# Side-chain replacements in a minibinder against a bacterial AraC-type domain

The target is a bacterial protein containing an AraC-type arabinose-binding/dimerisation domain: MIRCVRIWTSPDGDSQFEEGSIALPRGERGDTLSAVLPAVSISFRETAAGGDFPPHHAPTLQLVLTLSGTLLFTTASGASFTIRPGDVLLADDLTGSGHSWQLIDDQPWRRAYIIVGPDVAGLFSPRSAA

The starting design is a 93-residue minibinder: RKPDLSKSFTKSTINVNGKKEPLEKGKVTYKNIKKELKKYLEKEIVDKIIEKLKENPDIQELSVKLDENIKVYFVGAKLFEENKPIQIIVERK

Here is the predicted structure of the unmutated complex.
Amino acid sequence: MIRCVRIWTSPDGDSQFEEGSIALPRGERGDTLSAVLPAVSISFRETAAGGDFPPHHAPTLQLVLTLSGTLLFTTASGASFTIRPGDVLLADDLTGSGHSWQLIDDQPWRRAYIIVGPDVAGLFSPRSAA
Amino acid sequence: RKPDLSKSFTKSTINVNGKKEPLEKGKVTYKNIKKELKKYLEKEIVDKIIEKLKENPDIQELSVKLDENIKVYFVGAKLFEENKPIQIIVERK
């Protein structure tokens, strides 16, 4: 299972988030595979340990793949979720009050950003749909 | 058919110590960013901010400590293309 948190802008302007996973139906050679999606671009970033960032919204519809570091993401309501190495964030809160983040372990946050189109919604399997 | 994403596109903003100001679509330029920042900050500081923007045209997230009292954060996809949203957040003691 690949854990995925989806964050989006609710009608009241605040970010909300939902736990889920990347949809991985049965595929080739006993593996489970996601749908294949086009990507606009990919980039990588590292933020040194102890880093944080004030409230902001996602600049684009994107997947954030965390390779190292443990992050606490917080929305305007004070609700929060943790992202760990191997987790995926589907950042879809493109307007509104957004979210902040902070590193909560002693590792740098190493991650990839993949800018995607709206078909990315098909990759997300919400835990509540079970 | 693609979902309607027109409501998903963000507006660029400037936020100085919690005082948030939107920038109009189609008016996100170095000149207009500079003009808005000068409402809150000295010319020297604004010039440094603009210089950092010019040095980093494809920012996703960037934080810069300008001095002991001023930290600046940038969020944006591509600054060279018009109508690309940017968020500029300035924290000043």

The site includes the target's loop from Phe53 to Leu61, a second loop around Leu94, and strands carrying Arg45, Arg111 and Tyr113. Nothing here is measured: structures and binding effects alike are computational predictions. Each step modifies the running best, initially the starting design, and is compared with it.

## Step 1: K7R/Q60Y/Y73Q

Q: Binder Lys7 has no steady contact, Gln60 rests on target Tyr113, and Tyr73 lies against target Phe53 and Pro54. Do these replacements weaken predicted binding?

A: Yes, and no reliable pose emerges. Losing the aromatic ring at 73 may matter, but the three effects cannot be separated.

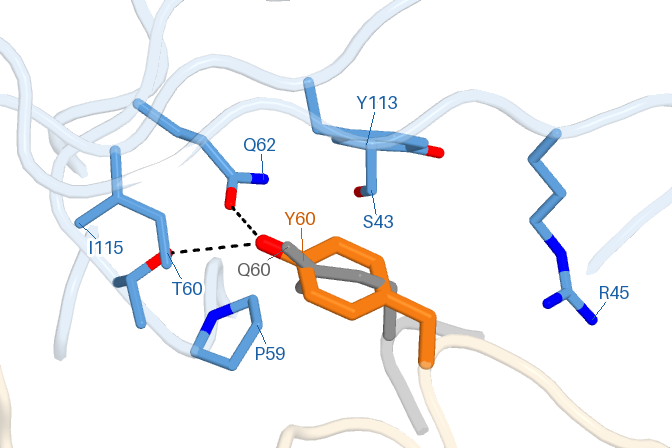
Q60Y near target Gln62 and Tyr113, with the old side chain gray, the new one orange and target residues blue. Here and below, any dashes link polar atoms that lie close in one sampled model; only those that persist from model to model count as bonds in the text.

## Step 2: V75I

Q: Binder Val75 nestles against target Phe53, His56 and Pro59. Is V75I predicted to be the better binder?

A: No, worse, with an uncertain pose. The space may be too snug for an extra carbon.

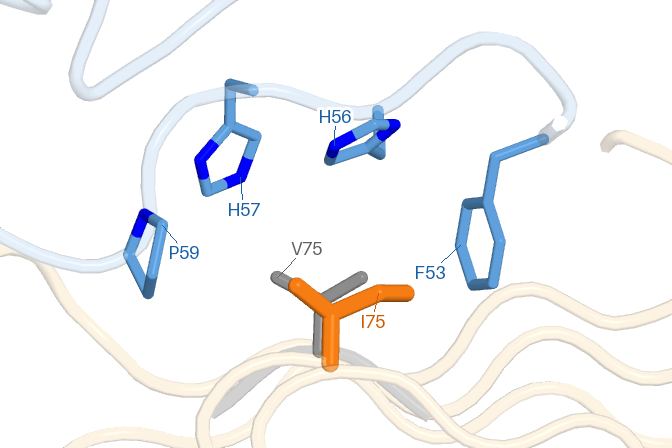
V75I beside target Phe53, His56 and Pro59.

## Step 3: T10L/K20T/Q87T

Q: Binder Thr10 contacts target His57 and Leu94, hydrogen-bonding to the latter's backbone. Lys20 grazes target Gly96, while Gln87 hydrogen-bonds to target His57. What is the predicted effect?

A: Decline. The binder cannot be placed reliably. Lost hydrogen bonds at 10 or 87 are plausible causes, though neither is isolated.

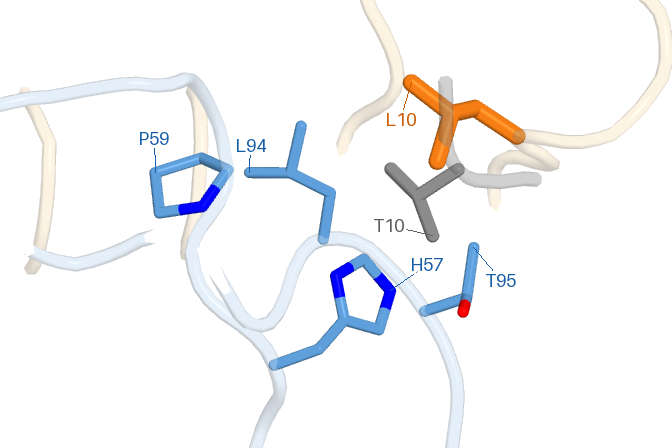
T10L near target His57, Pro59 and Leu94.

## Step 4: E61S

Q: Binder Glu61 forms a salt bridge with target Arg111, hydrogen-bonds to target His56, Tyr113 and Arg45 (the last through backbone), and touches target Phe53. Keep or toss E61S?

A: Toss; predicted binding worsens and the pose is unresolved. Serine probably lacks the reach and charge this network needs.

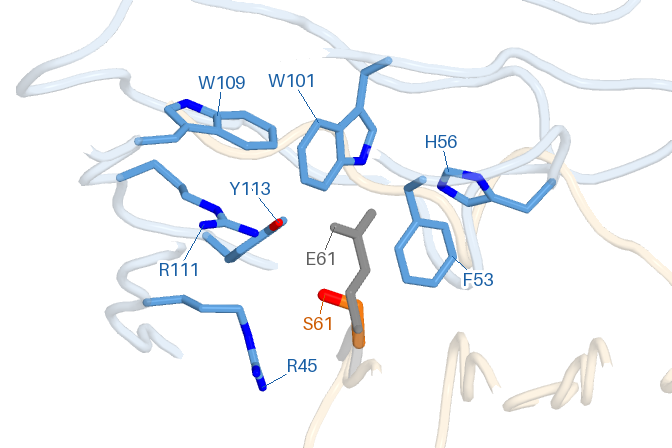
E61S, laid onto the earlier pose, near target His56, Arg111 and Tyr113.

## Step 5: T10S

Q: Binder Thr10 sits against target His57 and Leu94, with a hydrogen bond to Leu94's backbone. Does serine make predicted binding less effective?

A: No, more effective, and T10S joins the running best. Ser10 touches target Pro59 and Leu94 and hydrogen-bonds to Pro59's backbone. Shedding a methyl while keeping the hydroxyl may let the loop settle closer.

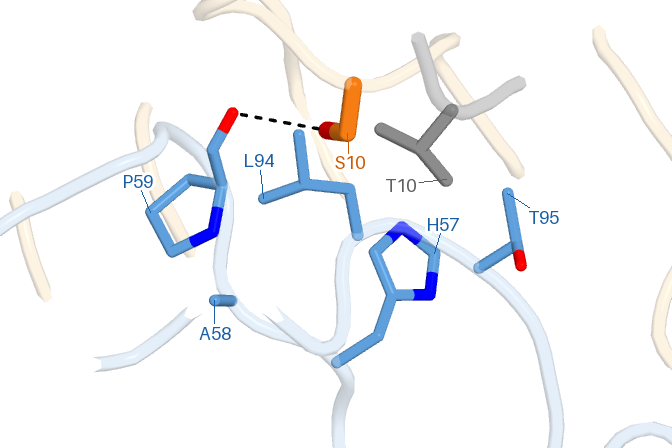
T10S near target His57, Pro59 and Leu94.

## Step 6: E61W

Q: Binder Glu61 still pairs with target Arg111, and its side chain now hydrogen-bonds to target His56 and Trp101. Is E61W predicted to bind better?

A: No, far worse, without a dependable pose. A bulky, neutral ring probably crowds this pocket and cannot replace the salt bridge.

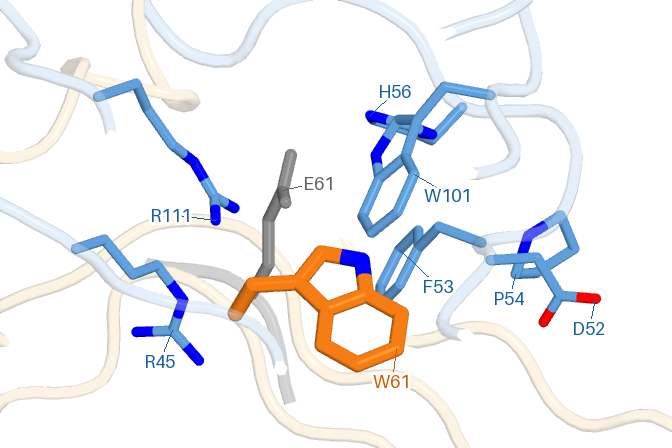
E61W, laid onto the earlier pose, near target His56, Trp101 and Arg111.

## Step 7: D4P

Q: Binder Asp4, in the N-terminal loop, only brushes target Pro118. What verdict describes the predicted effect of D4P?

A: Improvement, and D4P is carried forward. Pro4's backbone hydrogen-bonds to target Arg6, which binder Pro3 now touches too. Binder Leu5 trades target Val40 for Leu61 and Pro118, while binder Ser8 loses its bonds to the target's backbone. Proline probably stiffens the loop in a favorable shape.

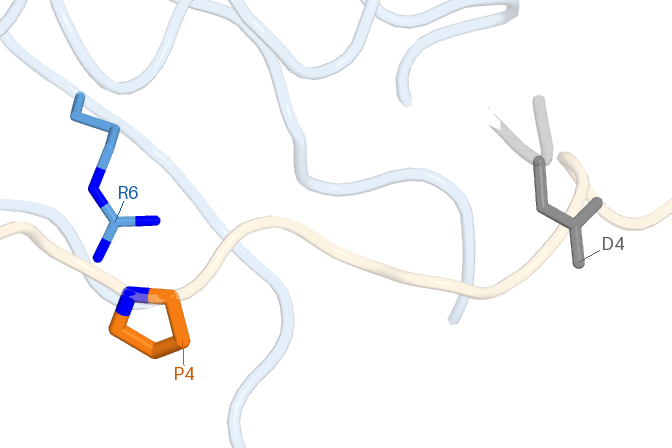
D4P beside target Arg6, with the old binder laid onto the new pose.

## Step 8: P4D/K38E/Y40L

Q: Binder Pro4 bonds to target Arg6 through backbone; Lys38 and Tyr40, in the binder's helix, have no steady target contact. Keep or toss these replacements?

A: Toss; predicted binding worsens sharply. Asp4 only skims target Gly117 and Pro118, the loop's earlier contacts return, and the helix positions stay off the interface. This reversal suggests losing proline is costly, although the helix replacements may contribute.

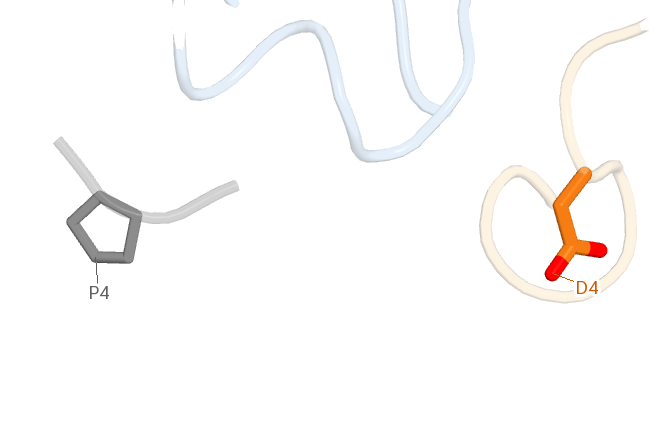
P4D, with the old binder laid onto the new pose and no target residue close enough to draw.

## Step 9: S6P

Q: Binder Ser6 makes a backbone hydrogen bond to target Asp92 and leans on target Leu94. Does proline reduce predicted binding?

A: Yes. Pro6 holds no steady contact, and binder Pro3 and Pro4 lose contacts with target Arg6. Proline has no backbone NH to donate, which likely explains the lost Asp92 bond.

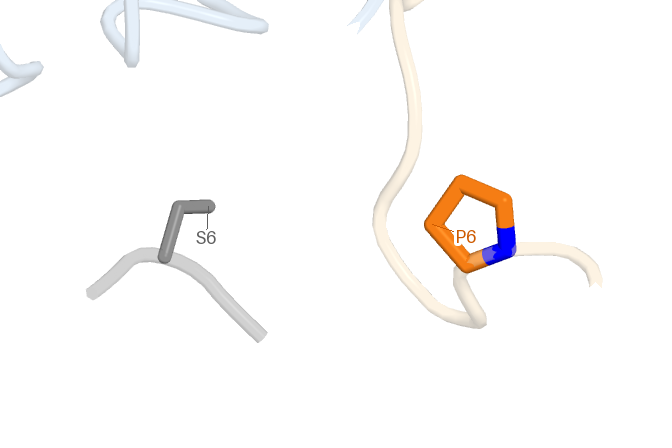
S6P, with the old binder laid onto the new pose and no target residue close enough to draw.

## Step 10: Q87S

Q: Binder Gln87 lies against target His57, hydrogen-bonding to both its side chain and its backbone. Is Q87S the better predicted binder?

A: No, much worse, and its placement is uncertain. Serine is probably too short to stand in for glutamine's amide.

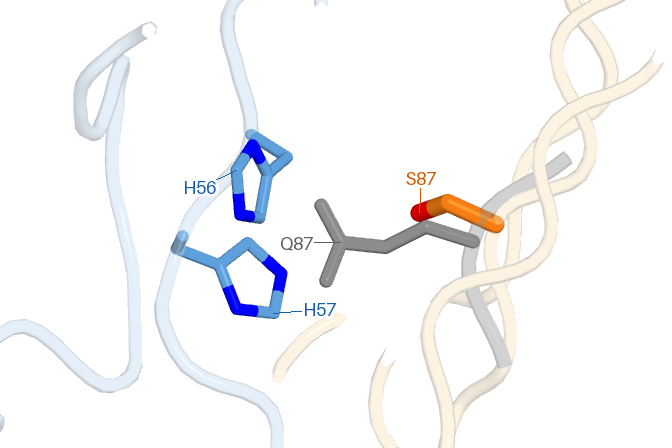
Q87S near target His56 and His57.

## Step 11: K2S/Y40L/D58I

Q: Binder Lys2 grazes target Ala121 and Gly122, Tyr40 has no steady contact, and Asp58 forms a salt bridge with target Arg45. How does predicted binding change?

A: Improvement; all three enter the running best. Ser2 hydrogen-bonds to target Glu18, while Leu40 and Ile58 make no steady contact. Binder Ile59 gains a backbone hydrogen bond to target Arg45, Glu61 presses on target Trp101, and Ala77 meets target Pro59. These gains apparently outweigh the lost salt bridge and other lost contacts, but no single replacement can take the credit.

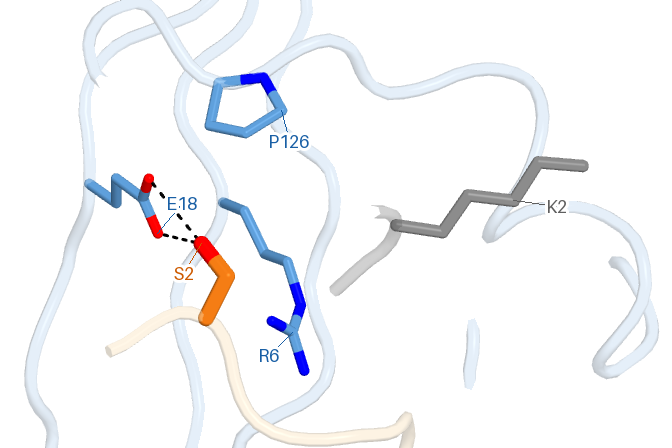
K2S near target Arg6 and Glu18, with the old binder laid onto the new pose.

## Step 12: L62Y

Q: Binder Leu62 has only glancing contact with target Arg45 and Phe53. Keep or toss L62Y?

A: Toss; predicted binding worsens. Tyr62 adds no contact, while binder Glu61 loses packing against target Trp101 and binder Ala77 leaves target Pro59. The larger ring may displace its neighbors.

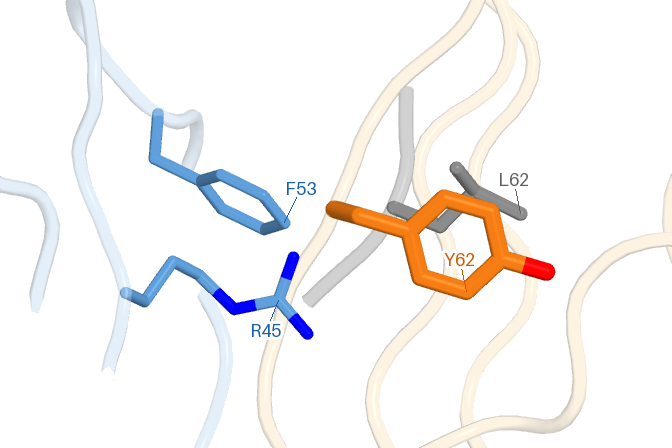
L62Y near target Arg45 and Phe53.

## Step 13: V75I

Q: In the current running best, binder Val75 still meets target Phe53, His56 and Pro59. Is isoleucine predicted to be less effective here?

A: Yes, far less. Ile75 retains those partners, but binder Ile59, Ala77 and Ile89 lose contacts with target Arg45, Pro59 and Pro54, respectively. Consistent with step 2, extra bulk may wedge the surfaces apart.

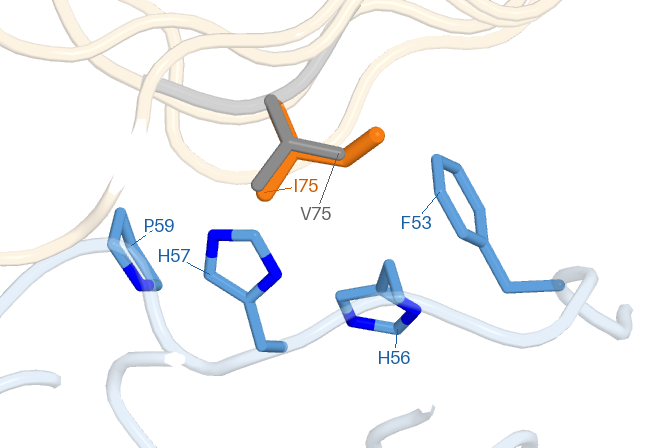
V75I against target Phe53, His56 and Pro59.

## Step 14: F74M

Q: Binder Phe74 scarcely reaches target Phe53. Is F74M predicted to be the better binder?

A: No, far worse. Met74 is equally peripheral. Despite gains elsewhere, binder Ser10 and Lys11 lose contacts along target residues 57–59. The contacts at 74 do not explain this; the ring may support the binder's own fold.

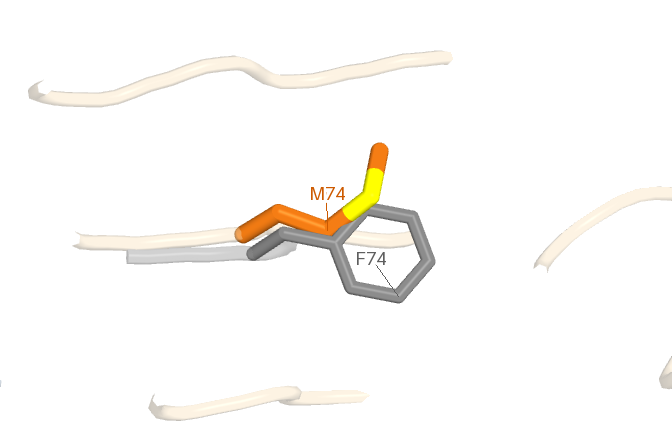
F74M, with no target residue close enough to draw.

## Step 15: L5F

Q: Binder Leu5 fits among target Leu61, Asp92, Pro118 and Ala121. Which word sums up the predicted effect of L5F?

A: None; the two are comparable, and leucine stays. Phe5 contacts target Arg6, Leu90, Val120 and Ala121, apparently exchanging one largely hydrophobic patch for another.

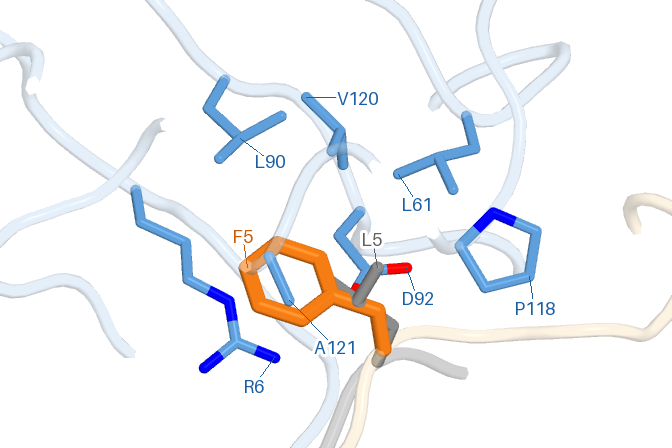
L5F among target Leu61, Leu90, Pro118, Val120 and Ala121.

## Step 16: E61D

Q: Binder Glu61 engages target Arg45, Phe53, His56, Trp101 and Arg111. Keep or toss E61D?

A: Toss; predicted binding falls steeply. Asp61 keeps hydrogen bonds to target His56 and Trp101 but loses the Arg111 salt bridge and the Arg45 bond. Binder Ser10 and Lys11 also lose contacts. With the charge unchanged, shorter reach is the likely cause.

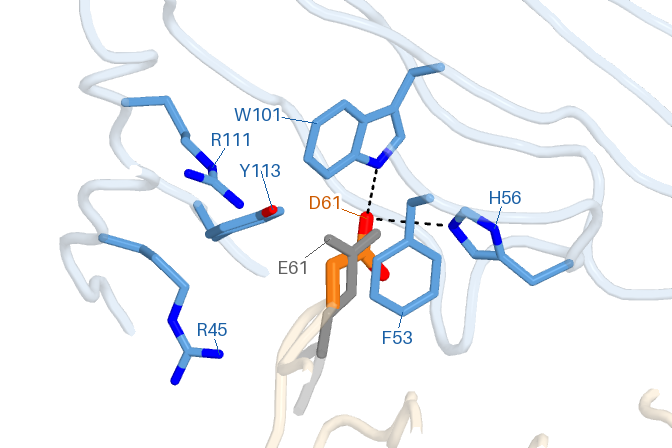
E61D near target Arg45, His56, Trp101 and Arg111.

## Step 17: P3Q/T13S/Q87S

Q: Binder Pro3 rests on target Trp8 and bonds through backbone to target Arg6. Thr13 brushes target His57, to which Gln87 hydrogen-bonds. Do these replacements weaken predicted binding?

A: Yes, greatly, leaving no trustworthy pose. Q87S was damaging alone and may suffice; the other two effects remain unknown.

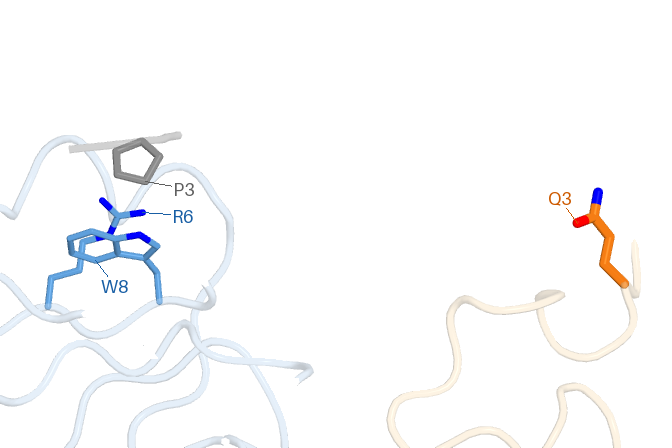
P3Q, laid onto the earlier pose, near target Arg6 and Trp8.

## Step 18: P4L/F9Y/Q87M

Q: Binder Pro4 bonds to target Arg6, Phe9 skims target Leu94 and Thr95, and Gln87 bonds to target His57. Is this variant predicted to bind better?

A: No, far worse. Leu4 loses the Arg6 bond, Tyr9 remains marginal, and Met87 touches target His57 and Pro59 without hydrogen bonds. Either loss could contribute.

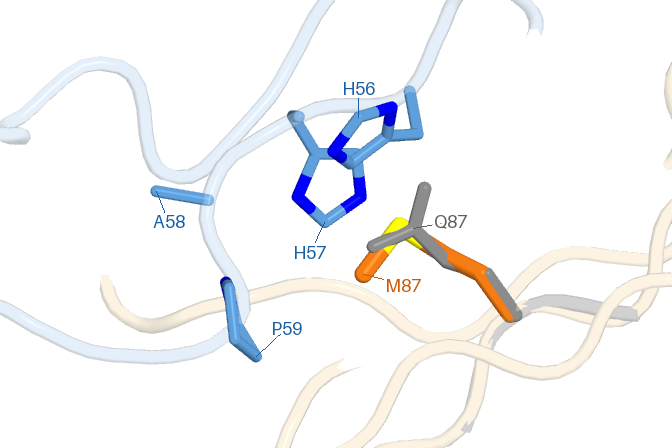
Q87M near target His57 and Pro59.

## Step 19: S6N/E36Y/K84S

Q: Binder Ser6 bonds to target Asp92 and touches target Leu94; Glu36 and Lys84 lack steady contacts. What is the predicted consequence?

A: None, so the running best stands. Asn6 loses the Leu94 contact but keeps the backbone bond to Asp92, probably the more important interaction. Tyr36 and Ser84 stay off the interface.

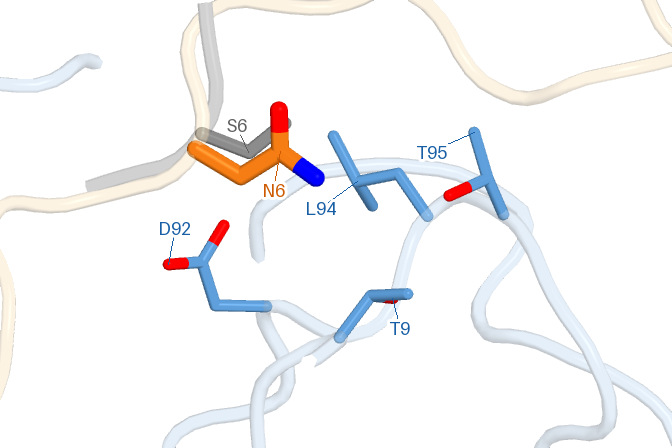
S6N near target Asp92 and Leu94.

## The resulting design

The best design overall, from step 11, carries K2S/D4P/T10S/Y40L/D58I. It is predicted to bind far better than the start, with a confidently modelled interface.

Its sequence is: RSPPLSKSFSKSTINVNGKKEPLEKGKVTYKNIKKELKKLLEKEIVDKIIEKLKENPIIQELSVKLDENIKVYFVGAKLFEENKPIQIIVERK

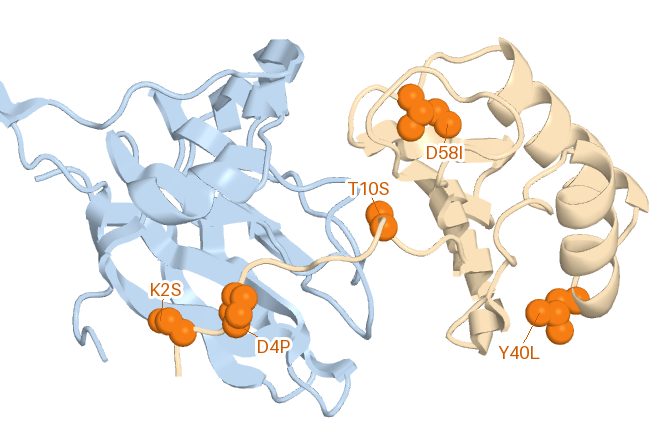
The final complex, with the target pale blue, the binder pale orange and side chains differing from the start as orange spheres.

## What this target wants

The predictions favor glutamate at binder position 61, long enough to reach target Arg111 while bonding to target His56 and Trp101. They also favor glutamine at 87 for target His57, and compact valine at 75 for the patch around target Phe53, which binder Tyr73 helps cover.

In the binder's N-terminal loop, they favor proline at 4, a hydrophobic side chain at 5, a residue with a backbone NH at 6, and serine at 10. Serine at 2, leucine at 40 and isoleucine at 58 are supported only as a group.

The predictions argue against shortening or enlarging binder Glu61, removing the amide at 87, adding bulk at 62 or 75, and placing proline at 6. They also favor retaining binder Phe74, although it hardly contacts the target.